# Side-chain swaps in a minibinder for a Chloroflexota protein

A lone tryptophan sits in a loop of this site, alongside helices bearing methionine, histidine and aspartate side chains. The target is the mycothiol-dependent maleylpyruvate isomerase metal-binding domain-containing protein from a Chloroflexota bacterium. Every structure and outcome here is computed, with no experimental confirmation.

Target sequence: MPGRDELIQGLQGLNARIDGLADAIVANPEAPLPEGEWRVRDALSHLAASSNPVPRVLERARGGEGGGMPSNDEQVAERADVSAADLIAEVKAGHEASIAALGEADEELLAVEIPLGFRPGDIAVGDLLGMLVTSHESGHIDDIEAALA

Starting minibinder, 94 residues: MKFRGFRSDSDEELTDEEQLARIAEVRAILDEPRPRSSAEGEAKAMRIAAVLSDEMREAFLAFAGDPHLRLQAFANMRLDLDLLEEEIEERRRR

The predicted pose of the binder on its target:
């Protein structure tokens, strides 16, 4: 299970990757991804909607209710008129909010187990957040990078 | 938390060694280069699904069958494999 510092470094690393791609993204936000019907800007819209999972997941660890998320297609449709530059800014702002929330939370919350939701079983908060940052968001950034190569 | 399993040809539970082999098999598929088309992505998902029990296969393909959800499905699978391997390794150290 990743610790607080590992999660924060991961989020900072995602912002650094996005910064490195920013000019290429703005130059060609309509480039198609390797698979599916999404373009670079659509993956960015999904990342923007999902860039701040930490407050929601920590609220669930504290016994509260995390709100549901719109579907991926709804996330894309909601941002249809948002510029690529503003999408990048929204993604980075979500990561910064997650970093701030991790910095203020009790590190013991990372070991709390919560229901995964889409299949049986519970998962430690830290493992869930690590998967979202390390595998899921990184995967979308990899797709964006490949589309712009 | 319990990972609900790999396909078994018998009524007996898989041994720890058999489970580690299935983990390695699915990891090798996950570690292949990124799909370059929707057809490649679907084929990769089906190869992973073939290793899983019927129940786990259904749950996995609900996400992995859609190219817009496939990255999440692969990320979820990698996490499940990592947690199962750690459980097995902890058990074997006792």
């Amino acid at each position: 299970m990743p610790g607080r510092d590992e999660l924060i470094q991961g989020l900072q690393g995602l912002n650094a990757r996005i910064d490195g791609l920013a000019d290429a993204i703005v130059a060609n936000p309509e480039a198609p991804l390797p698979e599916g019907e999404w373009r670079v800007r659509d993956a960015l819209s999904h990342l923007a909607a999902s860039s701040n999972p930490v407050p929601r997941v920590l609220e669930r660890a504290r016994g509260g209710e995390g709100g549901g998320m719109p579907s991926n297609d709804e996330q894309v449709a909601e941002r249809a008129d948002v510029s690529a530059a503003d999408l990048i800014a929204e993604v980075k702002a979500g990561h910064e909010a997650s970093i701030a929330a991790l910095g203020e939370a009790d590190e013991e919350l990372l070991a709390v187990e919560i229901p995964l939701g889409f299949r049986p079983g519970d998962i430690a908060v830290g493992d869930l957040l690590g998967m979202l940052v390390t595998s899921h968001e990184s995967g979308h950034i990899d797709d964006i990078e490949a589309a712009l190569a | 938390m319990k990972f609900r399993g790999f396909r078994s040809d018998s009524d007996e539970e898989l041994t720890d060694e058999e489970q580690l082999a299935r983990i390695a098999e699915v990891r090798a598929i996950l570690d292949e280069p990124r799909p370059r088309s929707s057809a490649e992505g679907e084929a990769k998902a089906m190869r992973i699904a073939a290793v899983l029990s019927d129940e786990m296969r259904e749950a996995f393909l609900a996400f992995a069958g859609d190219p817009h959800l496939r990255l999440q499905a692969f990320a979820n699978m990698r996490l499940d494999l990592d947690l199962l391997e750690e459980e097995i390794e902890e058990r074997r150290r006792r």

Initially, the binder's fourth helix lies along the target from Asp127 to His140, and the preceding binder loop meets target Gly36, Glu37 and Trp38. All swaps are in the binder. Each step starts from the working design, the best so far, and is compared with it.

Step 1. Gln72Met is flagged as probably binding far more tightly than the starting design. In the fourth helix, glutamine rests against target His136. Methionine keeps that contact and also reaches target Met131 and Leu132, suggesting that a flexible nonpolar chain suits this greasy patch better than an amide. Binder Asn76 loses its packing against target Phe118, but the swap carries forward.

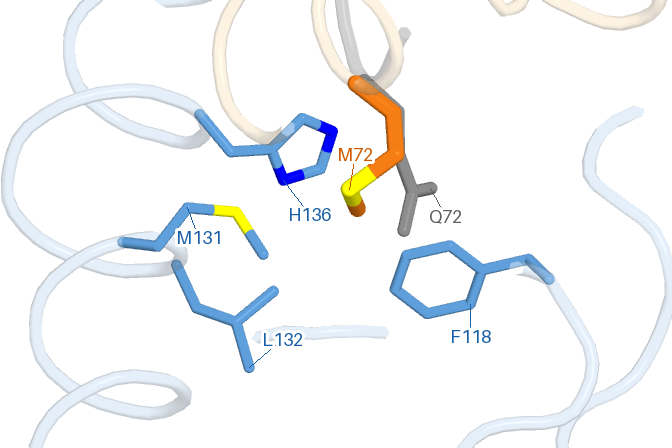
Gln72Met, with the old side chain gray, the new one orange, and target Phe118, Met131, Leu132 and His136 blue. Here and below, any dashes link polar atoms that lie close in one sampled model; a bond that most other predictions lack is treated as absent in the text.

Step 2. With Leu71Arg, the binder is predicted to fall far short of the working design. This fourth-helix leucine lies over target Gly139 and His140, whereas the arginine variant has no reliable placement. Glycine leaves the helix backbone exposed, a surface that probably suits a compact hydrocarbon better than a long, charged chain. Leucine stays.

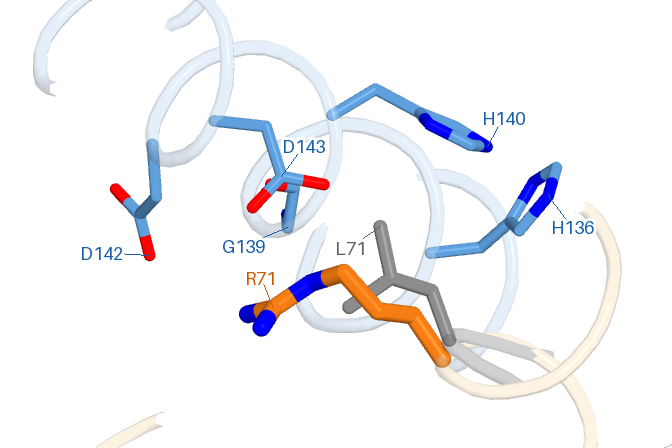
Leu71Arg beside target Gly139, His140, Asp142 and Asp143.

Step 3. In our calculations, Pro67Glu is predicted to weaken binding sharply. Proline, in the loop before the fourth helix, sits against target Gly36, and with glutamate the binding arrangement becomes uncertain. The swap may loosen the loop or bring negative charge too near target Glu35 and Glu37. It is dropped.

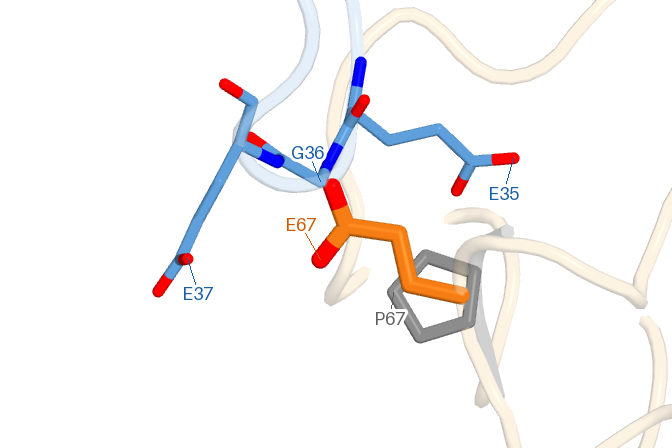
Pro67Glu, laid onto the earlier design's pose, with target Glu35, Gly36 and Glu37.

Step 4. Arg70Tyr registers as probably much looser than the working design. The arginine, early in the fourth helix, forms a salt bridge with target Glu35. Neutral tyrosine cannot replace that charge pairing, which may be why no convincing complex emerges. Arginine is retained.

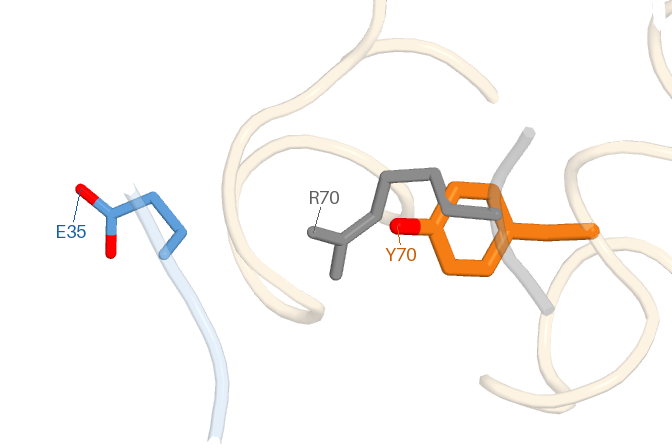
Arg70Tyr beside target Glu35.

Step 5. With Gly41Glu + Phe63Gln, the modelled binder underperforms badly. Binder Gly41, in the second helix, only grazes target Glu35, while Phe63, in the third, leans on target Phe118. The variant cannot be placed reliably. Charge repulsion and lost aromatic packing are both plausible causes, and neither swap is kept.

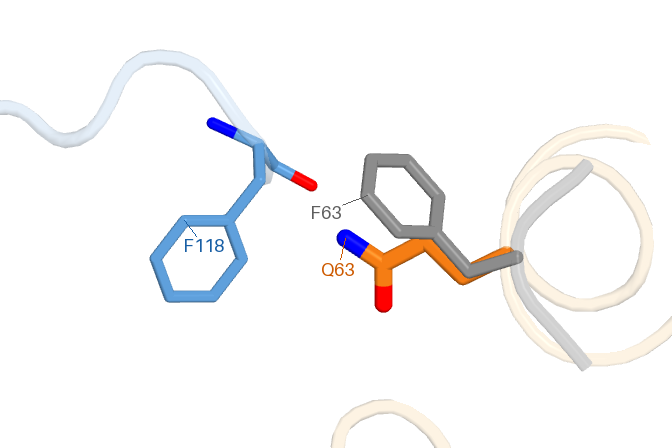
Phe63Gln, superimposed on the earlier design's pose, with target Phe118.

Step 6. Met1Val + Pro35Asn + Leu71Ser + Ala75Gly is predicted to weaken binding greatly. In the binder's loops, Val1 gives up methionine's contact with target Pro120, and Asn35 turns a glancing contact with target Glu35 into a hydrogen bond. Binder Ser71 keeps target Gly139 but trades packing on His140 for a hydrogen bond to Asp143. Binder Ala75 nestles among target Met131, Ser135 and His136, whereas glycine merely brushes the serine.

Elsewhere, contacts form with target Arg119 and Pro120, but binder Met72 leaves target Met131 and Leu132, and binder His68 loses its backbone hydrogen bond to target Asn72. The new interactions apparently cannot repay the lost central packing, and the set is discarded.

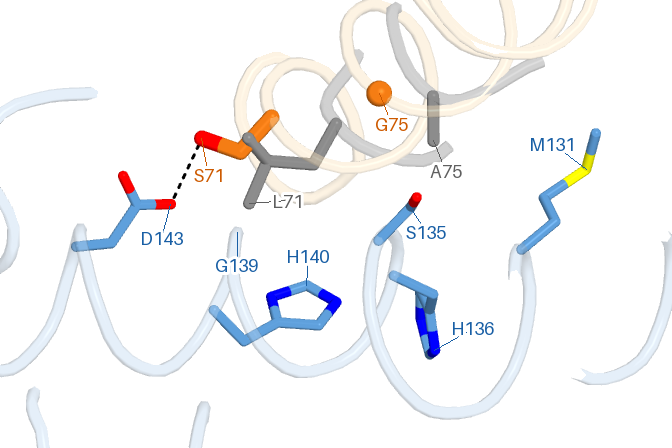
Leu71Ser + Ala75Gly with target Met131, Ser135, His136, Gly139, His140 and Asp143.

Step 7. Arg36Ile + Leu71Ala is flagged as likely to bind far more loosely. Binder Arg36, in a loop, hardly meets target Pro34, while binder Leu71 covers target Gly139 and His140. Alanine may be too short for that role, although the variant's position is uncertain and the swaps cannot be separated. Both are dropped.

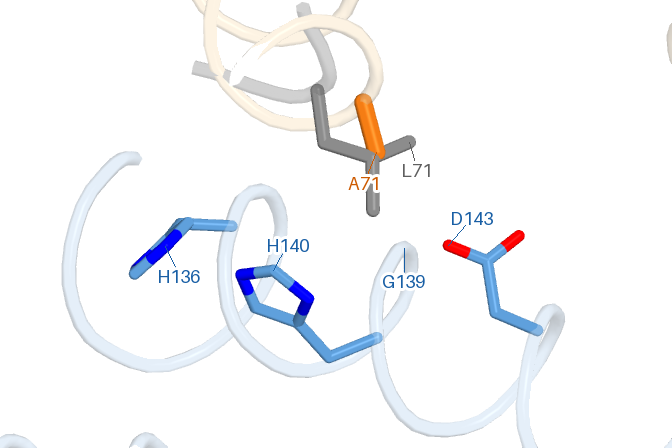
Leu71Ala facing target His136, Gly139, His140 and Asp143.

Step 8. With Met1Ser + Arg34Phe + Pro35Asn + Asn76Val, the binder is expected to perform far worse. Among its loop residues, Ser1 loses target Pro120, Phe34 still touches target Asp142 but lacks arginine's complementary charge, and Asn35 remains marginal near target Pro34. In the fourth helix, Val76 packs against target Phe118 and Met131, which asparagine only skims. Binder Ser38 also loses its hydrogen bond to target Gly36. The losses seem to outweigh the added packing, and nothing carries forward.

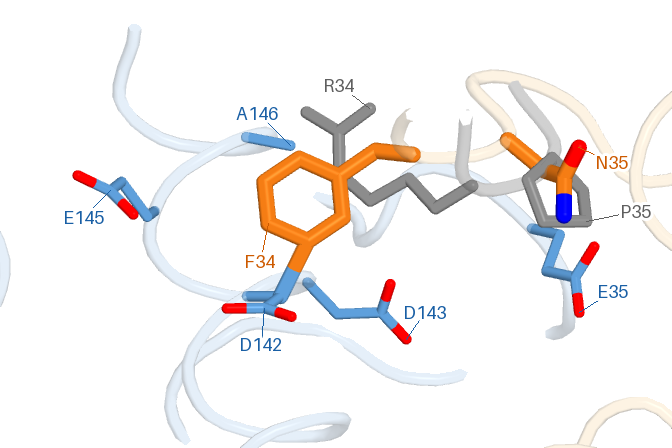
Arg34Phe + Pro35Asn near target Glu35, Asp142 and Asp143.

Step 9. Our calculations predict much weaker binding for Arg34Lys + Phe63Arg + Leu71Ile + Leu79Phe. Beforehand, binder Arg34 meets target Asp142, Phe63 meets target Phe118, and Leu71 covers target Gly139 and His140. Binder Leu79, further along the fourth helix, fits against target Ile123, Asp127 and Met131. A bulky ring there, or a charge at binder position 63, could disrupt packing, but there is no dependable complex to show it. The set is rejected.

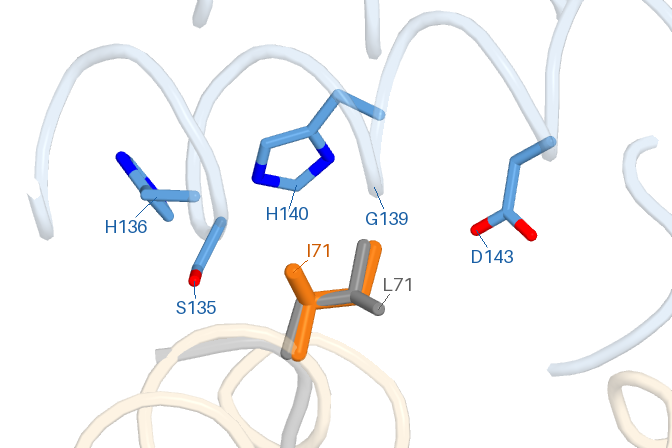
Leu71Ile with target Ser135, His136, Gly139, His140 and Asp143.

Step 10. Arg36Phe + Arg70Met comes out as probably far looser. Binder Arg36 has only a faint contact with target Pro34, whereas Arg70 pairs with target Glu35. The variant finds no clear docking position. As in step 4, losing the salt bridge is a reasonable explanation, though the loop swap may contribute. Both arginines stay.

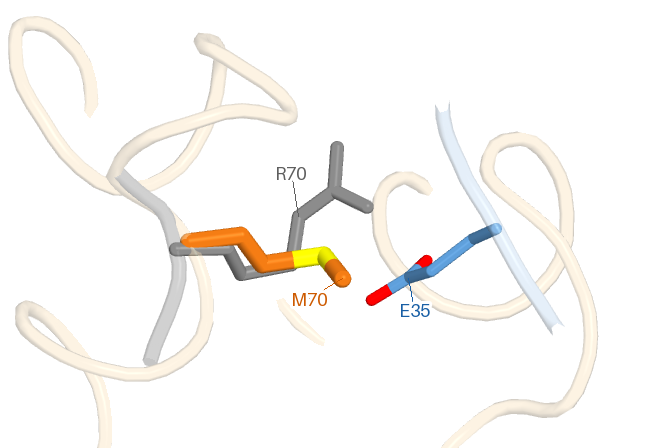
Arg70Met, overlaid on the earlier design's pose, with target Glu35.

Step 11. With Ser38Thr + Phe63Tyr + Asp80Leu + Glu86Arg, the binder is predicted to outperform the working design. In its second helix, Thr38 preserves serine's hydrogen bond to the backbone of target Gly36. Binder Tyr63 loses target Phe118, and Leu80 replaces a salt bridge to target Arg119 with a light touch. Late in the fourth helix, Arg86 forms a salt bridge with target Asp127, where glutamate has no lasting partner.

Binder Pro35, Asn76 and Leu83 also gain packing against target Glu35, Phe118 and Ile123, respectively. The new charge pair and packing may outweigh the losses, but no single swap can take the credit. All four carry forward.

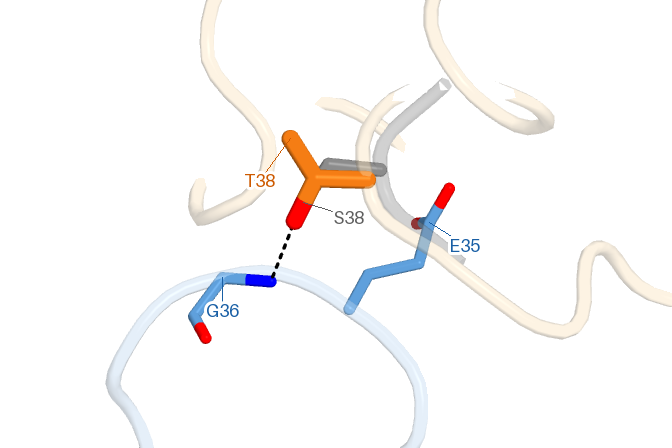
Ser38Thr beside target Glu35 and Gly36.

Step 12. Ser37Asn + Asn76Met is predicted to strengthen binding. Binder loop position 37 skims target Pro34 and Glu35 with either side chain. Binder Met76 keeps asparagine's contact with target Phe118 and adds target Met131, plausibly extending the nonpolar interface. Valine reaches the same partners in the unsuccessful step 8, so those contacts alone do not guarantee a gain. Both swaps are kept.

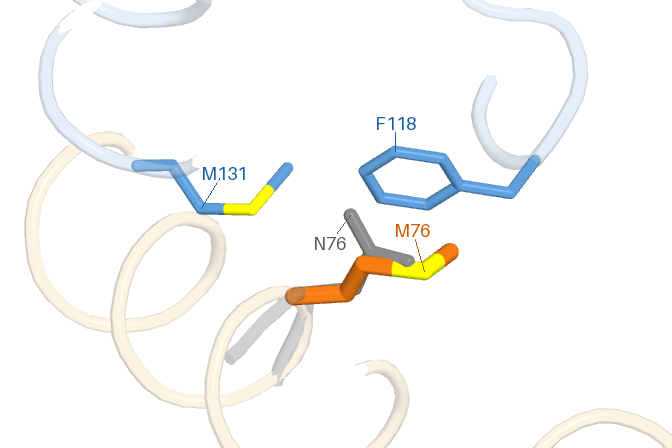
Asn76Met with target Phe118 and Met131.

Step 13. Pro35Val + Pro67Glu + Leu71Arg + Leu79Pro is flagged as probably much looser. The original loop prolines both touch target Glu35, with binder Pro67 also on target Gly36, and the leucines cover the patches around target Gly139 and Ile123. No trustworthy complex results. Pro67Glu and Leu71Arg each fare badly alone, and a new proline probably distorts the fourth helix. None is adopted.

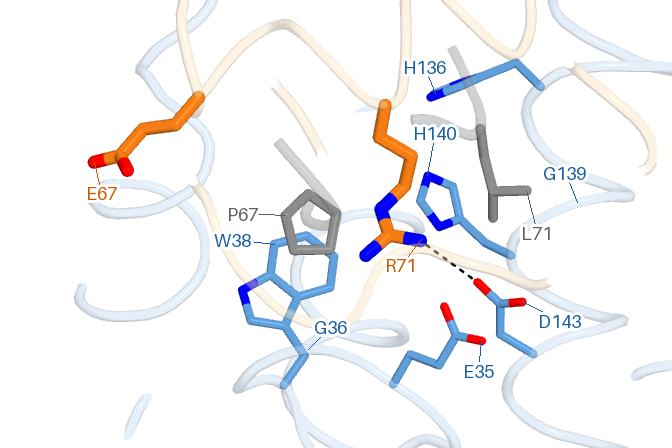
Leu71Arg + Pro67Glu with target Glu35, Gly36, Trp38, Gly139 and His140.

Step 14. With Gly41Leu + Arg70His + Ala75Ser + Leu83Pro, the modelled binder falls far behind. In the working design, Gly41 grazes target Glu35, Arg70 pairs with that glutamate, Ala75 sits against target Met131, Ser135 and His136, and Leu83 meets target Ile123. The variant's contacts are unresolved. A mostly neutral histidine, a hydroxyl in a close-packed spot and a helix-breaking proline could each do harm. The set is dropped.

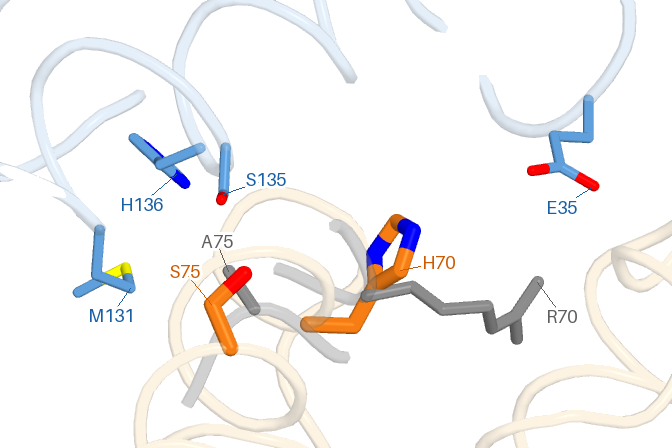
Ala75Ser + Arg70His with target Glu35, Met131, Ser135 and His136.

Step 15. In our calculations, Leu71Ile + Arg86Tyr is predicted to leave binding about the same. Binder Ile71 retains target Gly139 and His140 and adds target His136 and Asp143, while binder Tyr86 loses the salt bridge to target Asp127. A gain may offset a loss, or both effects may be small. Isoleucine is tolerated here, so it is unlikely to explain step 9 alone. The working design stays unchanged.

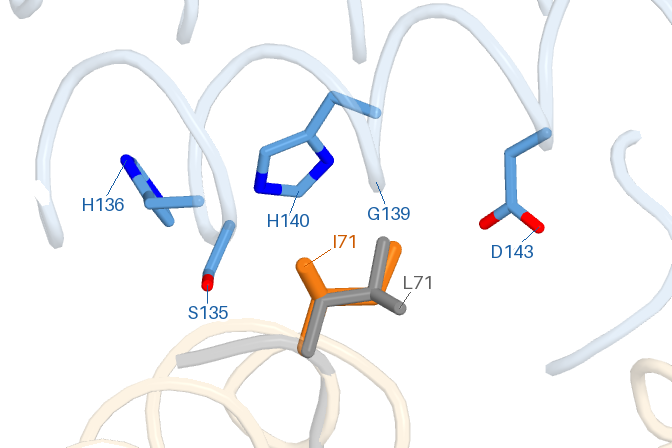
Leu71Ile against target His136, Gly139, His140 and Asp143.

The best design overall comes from step 12 and is predicted to bind far better than the start. It carries Ser37Asn + Ser38Thr + Phe63Tyr + Gln72Met + Asn76Met + Asp80Leu + Glu86Arg.

Final sequence: MKFRGFRSDSDEELTDEEQLARIAEVRAILDEPRPRNTAEGEAKAMRIAAVLSDEMREAFLAYAGDPHLRLMAFAMMRLLLDLLEREIEERRRR

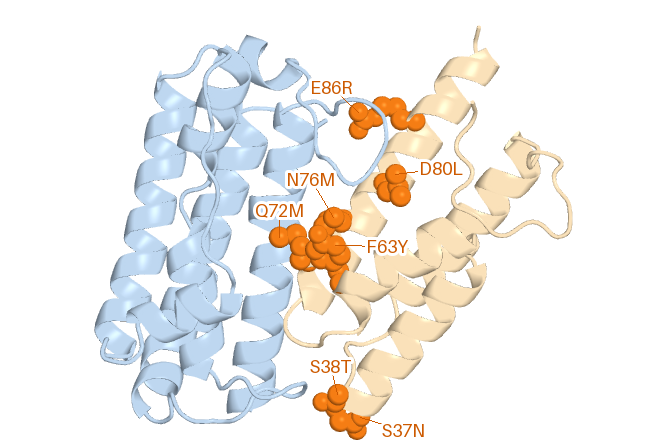
The whole final complex, with the target pale blue, the binder pale orange and side chains that differ from the start as orange spheres.

For this target, the predictions favor an unbroken binder helix with a nonpolar face. The clearest preference is methionine at binder position 72, against target Met131, Leu132 and His136. Around it, the favored binder has leucine or possibly isoleucine at 71, a small alanine at 75, methionine at 76 and leucines at 79 and 83, though most of that evidence comes from combined swaps.

At the edges, the predictions favor complementary charges: binder Arg70 with target Glu35, Arg34 with target Asp143, Glu87 with target Arg119 and, perhaps dispensably, Arg86 with target Asp127. Binder Pro67, His68 and a hydroxyl at position 38 hold the target loop from Glu35 to Trp38. The binder swaps to avoid are arginine at 71, glutamate at 67 and loss of the positive charge at 70, and probably also very small residues at 71 or prolines within the fourth helix.